# Fitting a nanobody to a Dabb family protein

A surface that mixes hydrocarbon with charge poses a chemical problem: a binder must cover the greasy side chains without leaving polar groups unpaired. The site studied here, on a Dabb family protein from Methylothermaceae, presented such a mixture across helices and strands. All structures and binding effects described below were computed, not measured.

Target sequence: MKYWLLVSWLFFCGAAMAGDLERPGRVKHVVLIQLKNPEDLGRFMGLSKRLVKLPGVVRYSIGPTVPKEDERKEGFDVGVVVTLENRQALYDYLRHPRHQEIIEAMRPLVARIEVFDFVTH

Starting nanobody: EVQLQASGGGLVQAGGSLRLSCAASGSGFYYYTKAWYRQSPGKERELVAKSAIFSDDYADSVKGRFTISNDAAKNTVDLQMNSLKPEDTAVYYCNAEPGKSYRGGGLGEEVWGQGTQVTVSS

Structure prediction before any mutation:
């Protein structure tokens, strides 16, 4: 009887969440940003959050770079990952008039940008 | 593949304005660096204006008079030319080259549009 109760508890713990691969065919739009002035982080993130509701956006993740030892030499200040439904949704997102408006508002804050797009498998 | 078509050239009096337009076909144009160049007879082709995602750049001779702009919805890059001078007379070419900020690969090579003539009379 004692061992049956332990098995029941282990069975509940055995339902621990495992990570799943995202469905194939989505696009990850990865953006790395260096700000001209690090104090503009809040302004930049506020502008960036206005992109969340654009058509085709499945998920929008933004945040400051994970801190390293004691310095950020050539480092970026902000990471963005936009998940789009598919490749066409990426192009529609980039072409959207509201996206263009927000990018123009961000332009004075940005010193450097790098972009990397990939498709999930 | 990206393909470019320039338009909007013509004859205009000094002090006048023209708007050149460069329409792109194909995907990925957003990630290209777009530029306008010009060439006068007997001279080398020179940069007029360049637009990357987060920066614009102009030749000193056109600063304050010319404006490069993108319309992502129309897939175009335009050159608004104000206060035109006889020395602005040239064939104008639009250009697109893979943007240095894009790391994914899969963009094509540098592309040139056909020239469009701008003639500024005294």
């Amino acid at each position: 009887m004692k061992y049956w109760l332990l098995v029941s508890w282990l069975f509940f713990c055995g339902a621990a969440m495992a990570g799943d691969l995202e469905r194939p065919g989505r696009v990850k739009h990865v953006v790395l940003i260096q700000l001209k002035n690090p104090e503009d982080l809040g302004r930049f993130m506020g502008l960036s959050k206005r992109l969340v509701k654009l058509p085709g956006v499945v998920r929008y993740s933004i945040g400051p770079t994970v801190p390293k030892e004691d310095e950020r030499k050539e480092g970026f200040d902000v990471g963005v990952v936009v998940t789009l439904e598919n490749r066409q949704a990426l192009y529609d997102y980039l072409r959207h008039p509201r996206h263009q408006e927000i990018i123009e508002a961000m332009r004075p804050l940005v010193a450097r940008i790098e972009v990397f797009d990939f498709v999930t498998h | 593949e990206v393909q470019l078509q320039a338009s909007g050239g013509g004859l205009v009096q000094a002090g006048g304005s023209l708007r050149l337009s460069c329409a792109a076909s194909g995907s990925g144009f957003y990630y290209y660096t777009k530029a306008w160049y010009r060439q006068s007879p007997g001279k080398e082709r020179e940069l007029v204006a360049k637009s990357a995602i987060f920066s614009d750049d102009y030749a000193d001779s056109v600063k304050g008079r010319f404006t490069i702009s993108n319309d992502a919805a129309k897939n175009t890059v335009d050159l608004q030319m104000n206060s035109l001078k006889p020395e602005d007379t040239a064939v104008y070419y639009c250009n697109a080259e893979p943007g240095k900020s894009y790391r994914g690969g899969g963009l094509g090579e540098e592309v040139w549009g056909q020239g469009t003539q701008v003639t500024v009379s005294s």

Numbering runs sequentially along each chain, without antibody conventions. Residues belong to the binder unless identified as the target's. Each step edited the parent sequence, the best design up to that point.

## Step 1: p.Ser101Trp and p.Arg103Glu

This variant was predicted to bind far worse and was dropped. In the parent's CDR3, Ser101 and Arg103 hydrogen-bonded to the backbone of target Val115, and Arg103 formed a salt bridge with target Glu114. No reliable pose emerged for the variant; tryptophan may have crowded the strand, or glutamate repelled the target's acid.

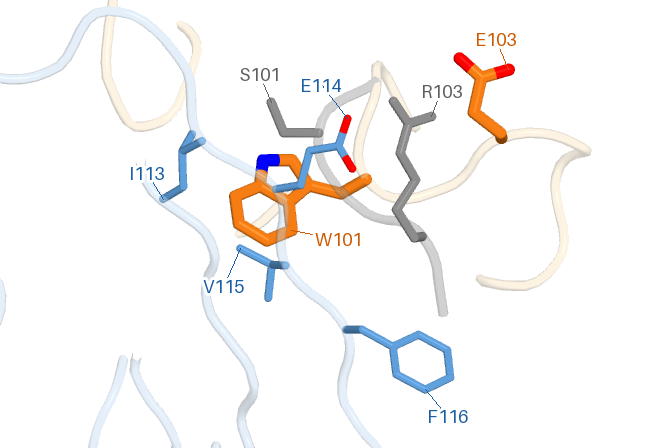
Edits p.Ser101Trp and p.Arg103Glu overlaid on the parent pose near target Ile113 to Phe116, with old side chains gray, new ones orange and target residues blue. Each close-up shows one of several predicted models, with close polar atoms joined by dashes; only those that persist from model to model count as bonds in the text.

## Step 2: p.Phe54Met and p.Arg103Ser

The variant showed far poorer predicted binding. Phe54, in CDR2, had packed against target Ile103, Met106, Arg107, Val110 and Ile113. Methionine kept the hydrophobic character, but serine could not form a salt bridge. The complex could not be modelled confidently.

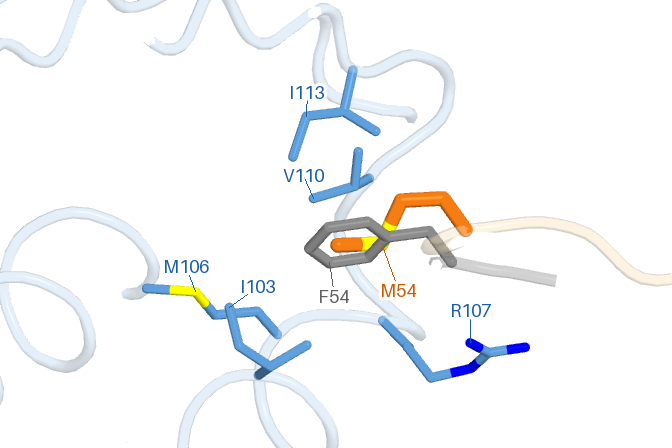
Edit p.Phe54Met near target Ile103, Met106, Arg107, Val110 and Ile113.

## Step 3: p.Tyr30Phe and p.Gly104Asp

The computed consequence for complex formation was a large loss. Tyr30, in CDR1, had rested on target Leu94 and His99, while Gly104 grazed target Val115 and Phe116. With no dependable pose, the missing hydroxyl and the added carboxylate both remained suspects.

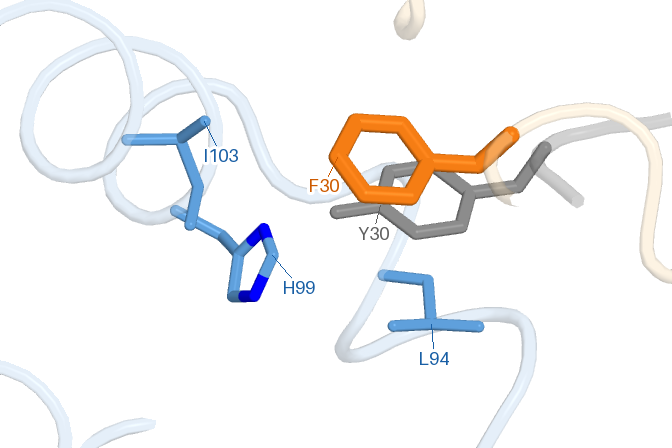
Edit p.Tyr30Phe near target Leu94, His99 and Ile103.

## Step 4: p.Tyr102Lys and p.Arg103Ser

These edits seemed to hurt predicted binding severely, leaving the pose uncertain. Tyr102 had covered target Val115 and Asp117. Lysine might have paired with that aspartate, but CDR3 gave up both an aromatic ring and the charge facing target Glu114.

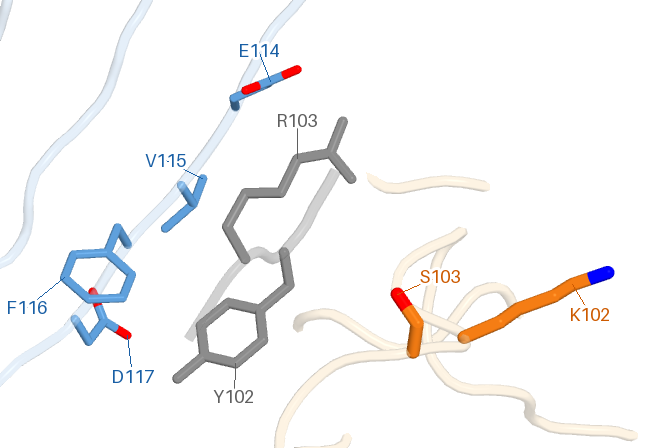
Edits p.Tyr102Lys and p.Arg103Ser overlaid on the parent pose near target Glu114 to Asp117.

## Step 5: p.Phe54Gly, p.Arg103Gly and p.Gly104Ile

The edits left the modelled hold far looser than the parent's. Glycines removed the CDR2 ring and the CDR3 charge, while isoleucine probably restricted the backbone at 104. No convincing complex resulted.

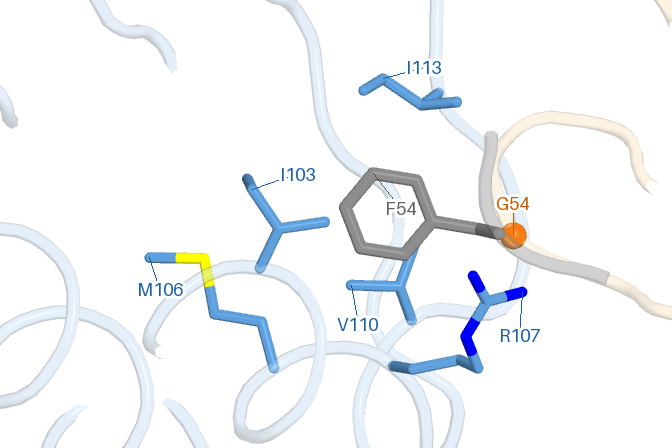
Edit p.Phe54Gly overlaid on the parent pose near target Ile103, Met106, Arg107, Val110 and Ile113.

## Step 6: p.Ser27Phe, p.Ser101Met and p.Arg103Phe

The variant performed far worse than the parent in prediction and found no settled pose. Ser27 had touched target Tyr91, and the Ser101 hydroxyl had bonded to the backbone of target Ile113. The new hydrophobic side chains could supply neither that bond nor the salt bridge.

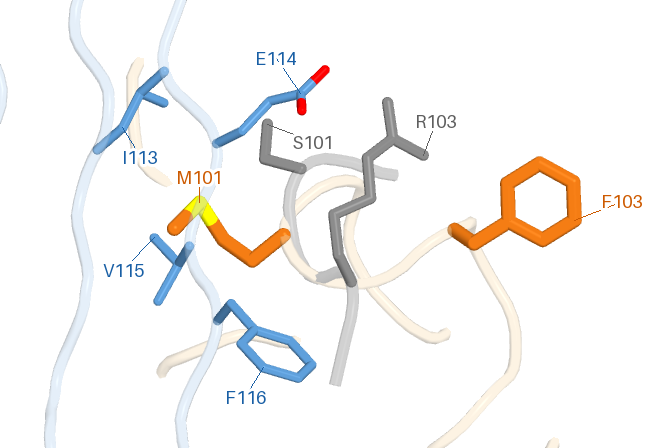
Edits p.Ser101Met and p.Arg103Phe overlaid on the parent pose near target Ile113 to Phe116.

## Step 7: p.Tyr31Leu, p.Phe54Tyr and p.Ser55Ala

Predicted to bind far worse, this variant was discarded. Tyr31 had hydrogen-bonded to target His29 and Asp117, which leucine's side chain cannot do. Tyr54 brought a hydroxyl to a largely nonpolar patch, whereas Ser55 had only brushed target Arg107. Without a trustworthy pose, the cause stayed open.

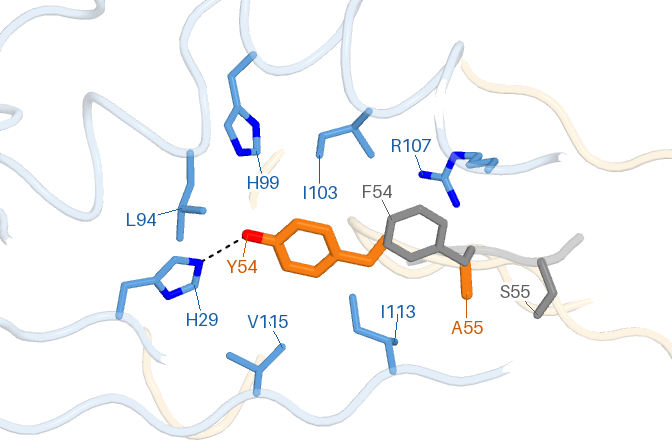
Edits p.Phe54Tyr and p.Ser55Ala, with target His29, Leu94, Ile103, Arg107 and Ile113.

## Step 8: p.Tyr30Trp and p.Ser101Thr

The variant showed much poorer computed binding and no clear placement. Both edits preserved chemical class but added bulk, suggesting limited room beside target Leu94, target Ile113 or both.

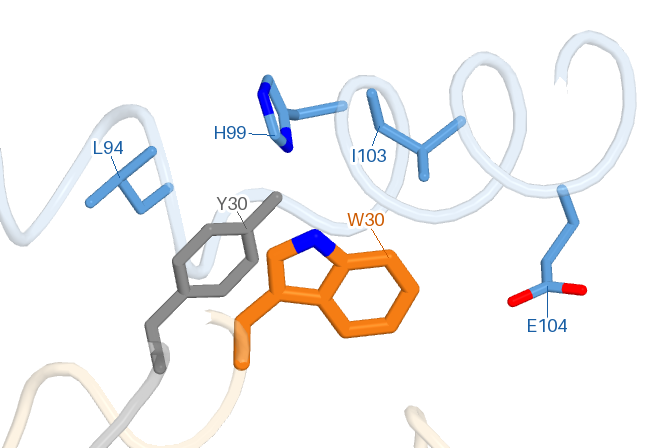
Edit p.Tyr30Trp near target Leu94, His99, Ile103 and Glu104.

## Step 9: p.Tyr30Gln, p.Tyr31Asp and p.Tyr102Arg

The predicted effect on complex formation was a large loss, with no reliable pose. Polar side chains replaced rings that had covered target Leu94 and Val115, and Asp31 may also have repelled target Asp117.

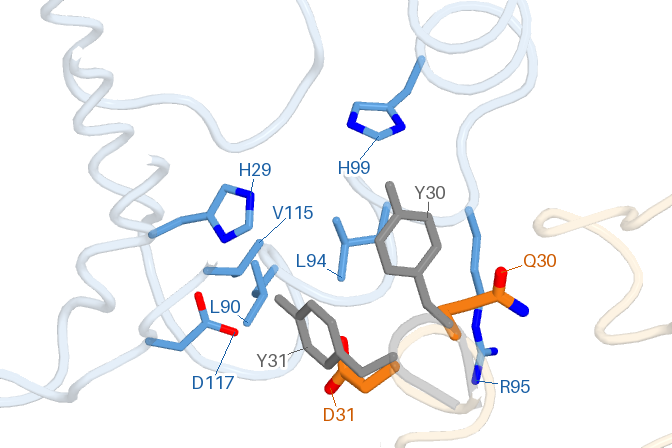
Edits p.Tyr30Gln and p.Tyr31Asp overlaid on the parent pose near target His29, Leu94, His99, Val115 and Asp117.

## Step 10: p.Ser27Val, p.Asp56Tyr and p.Arg103Asn

This combination appeared to harm predicted binding greatly, and its placement was unresolved. Valine added bulk beside target Tyr91. The other edits removed the charges that had joined Asp56 to target Arg107 and Arg103 to target Glu114.

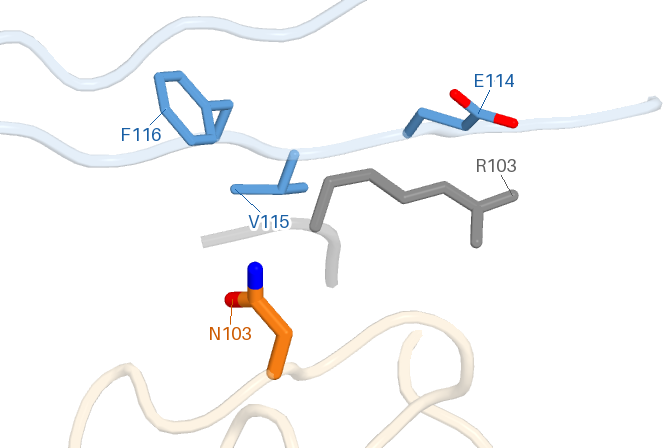
Edit p.Arg103Asn overlaid on the parent pose near target Glu114, Val115 and Phe116.

## Step 11: p.Ala52Glu and p.Phe54Ile

These edits left the modelled hold tighter, and the variant became the parent sequence. Ala52 had scarcely reached target Arg107, but Glu52 made a hydrogen bond with it involving backbone. Ile54 packed on target Val110, Arg112 and Ile113, giving up phenylalanine's helix contacts. Ile53 now reached target Ile113, while Tyr31 stopped packing on target His29. The branched side chain may have seated CDR2 better against the strand, although neither edit was tested alone.

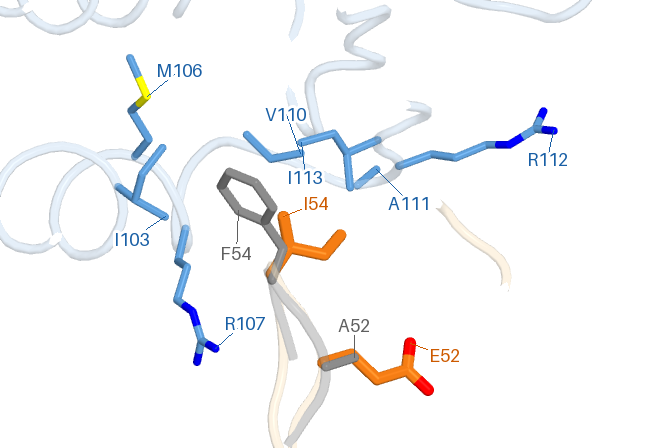
Edits p.Ala52Glu and p.Phe54Ile near target Arg107 and Val110 to Ile113.

## Step 12: p.Asp56Tyr, p.Lys100Ser and p.Arg103Lys

The variant was predicted to perform on par with the parent, which was retained. Tyr56 traded a salt bridge for packing on target Arg107 and hydrogen bonds to target Glu104 and Arg107. Lys103 preserved arginine's salt bridge and backbone bond, and position 100 made no steady contact either way. Tyr102 gained target Phe116, while Ile54 lost target Arg112.

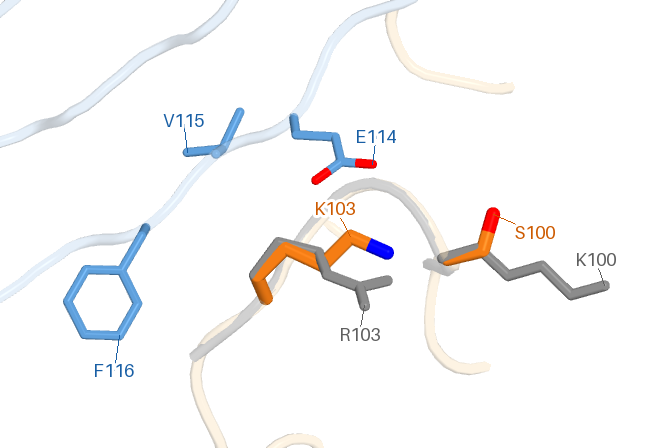
Edits p.Lys100Ser and p.Arg103Lys, with target Glu114, Val115 and Phe116.

## Step 13: p.Ile54Phe, p.Ser55Asn and p.Asp56Thr

This variant was predicted to bind worse and was set aside. Phe54 recovered its helix contacts, but Asn55 only skimmed the target and Thr56 had no lasting partner. The hydrogen bonds from Glu52 to target Arg107 and from Ser101 to target Ile113 also disappeared. Broader packing apparently failed to offset the lost polar interactions.

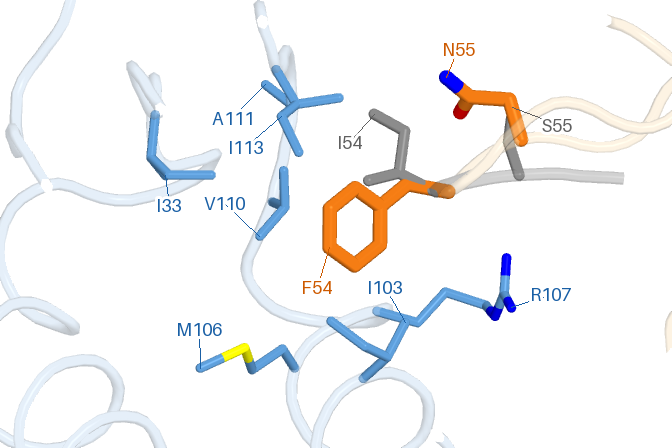
Edits p.Ile54Phe and p.Ser55Asn near target Ile103, Met106, Arg107, Val110, Ala111 and Ile113.

## Step 14: p.Gly28Ile, p.Asp56Tyr and p.Arg103Lys

The variant showed better predicted binding and became the parent sequence. Ile28, in CDR1, packed on target Tyr91, where glycine had made no steady contact. Tyr56 lay against target Arg107 and bonded to target Glu104. Lys103 kept the salt bridge and, with Tyr102, gained target Phe116. Tyr31 lost its contacts with target His29 and Val115, and Glu52 lost its hydrogen bond.

Step 12 had shared the edits at 56 and 103 without benefit, pointing to Ile28 as the likely contributor, though those variants also differed at 100.

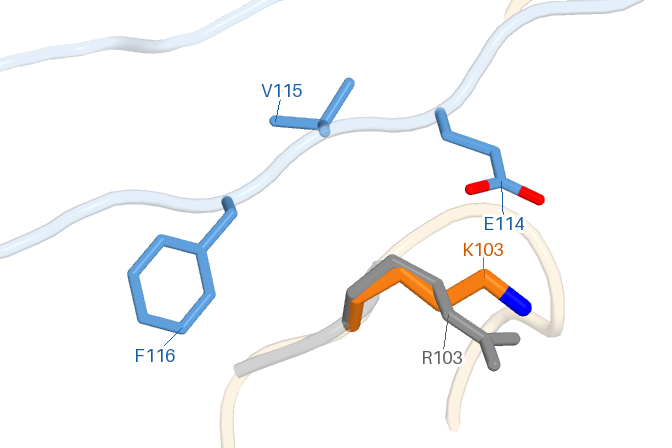
Edit p.Arg103Lys near target Glu114, Val115 and Phe116.

## Step 15: p.Ser27Ala, p.Tyr30Leu and p.Tyr102Val

The computed consequence for complex formation was a large loss. Ala27 and Leu30 still touched target Tyr91 and Leu94, respectively. Val102, however, reached only target Val115, whereas tyrosine had also covered target Phe116 and Asp117. Lys103 stopped packing on target Glu114. Although Tyr31 regained its earlier contacts, reduced coverage of the strand plausibly dominated.

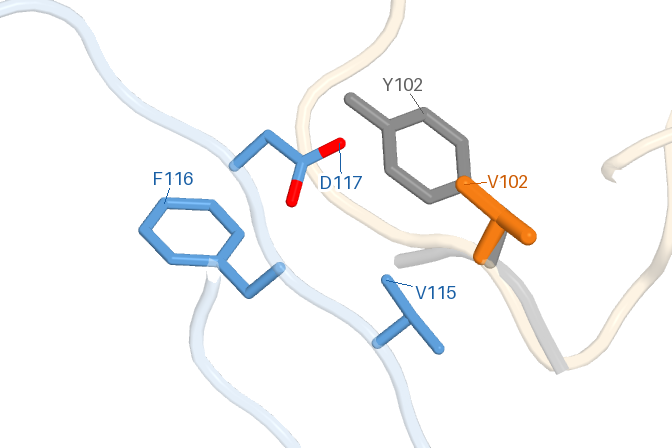
Edit p.Tyr102Val near target Val115, Phe116 and Asp117.

## Step 16: p.Tyr31Trp, p.Ile53Leu and p.Gly104Asn

These edits seemed to hurt predicted binding badly, and no credible pose remained. Tryptophan lacked the hydroxyl with which Tyr31 could bond to target Asp117, leucine reshaped the contact with target Ile113, and asparagine replaced a flexible glycine. Their effects could not be separated.

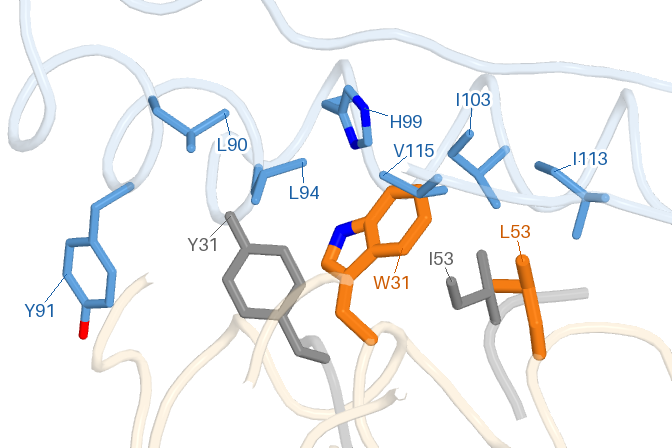
Edits p.Tyr31Trp and p.Ile53Leu near target Tyr91, Leu94, Ile103, Ile113 and Val115.

## Step 17: p.Ser55His, p.Gly99Ser and p.Lys100Ser

The edits tightened the modelled hold and were kept. Ser55 had hardly met the target, but His55 packed on target Val110 and Ala111 and hydrogen-bonded to the latter's backbone. Ile54 also gained packing on target Arg107. Positions 99 and 100 made no steady contact before or after, so histidine's polar ring was the likeliest explanation, though effects on CDR3 shape remained possible.

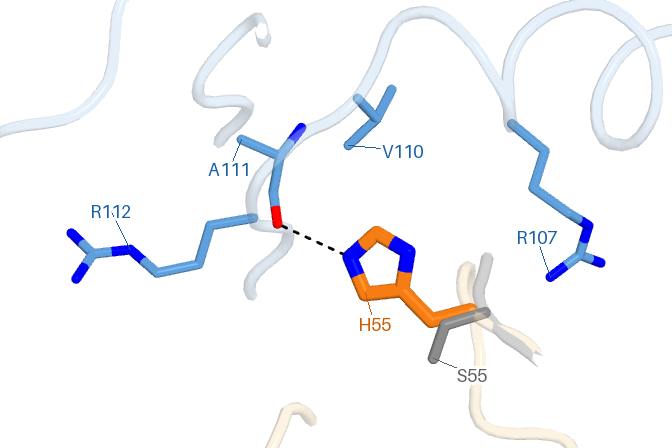
Edit p.Ser55His near target Arg107, Val110, Ala111 and Arg112.

## What the target wants from a binder

The best design combined the edits of steps 11, 14 and 17. It had a confidently modelled interface and was predicted to bind far better than the starting nanobody.

Final sequence: EVQLQASGGGLVQAGGSLRLSCAASGSIFYYYTKAWYRQSPGKERELVAKSEIIHYDYADSVKGRFTISNDAAKNTVDLQMNSLKPEDTAVYYCNAEPSSSYKGGGLGEEVWGQGTQVTVSS

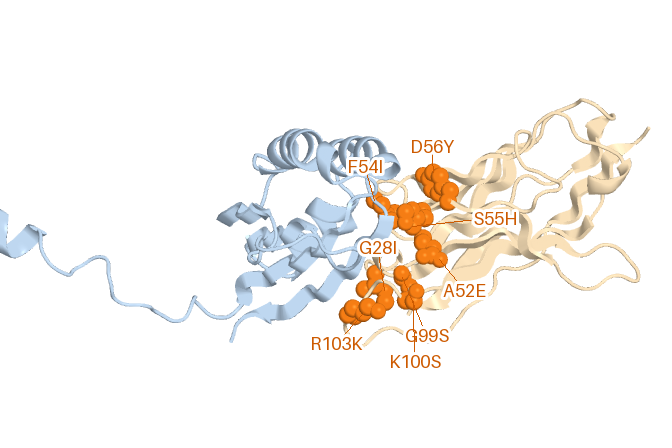
The final complex, with the target pale blue, the binder pale orange and side chains differing from the start as orange spheres.

The predictions favored a CDR3 paired with the backbone of target Val115, carrying a small serine at 101, tyrosine at 102 and arginine or lysine at 103 opposite target Glu114. In CDR2, they favored isoleucines at 53 and 54 against target Ile113, histidine at 55 beside target Ala111, and a partner for target Arg107 at 56, either aspartate or tyrosine. In CDR1, Ser27 and hydrophobic Ile28 met target Tyr91, Tyr30 covered target Leu94, and Tyr31 bonded to target Asp117. Framework Asn70, Ala72 and Ala73 added contacts around target Arg95 and Gln100.

The predictions disfavored removing the positive charge at 103, enlarging Ser101, or replacing Gly104 or the tyrosines at 30, 31 and 102. Because edits always came in groups, these cautions are firmer for the combinations tried than for any single substitution.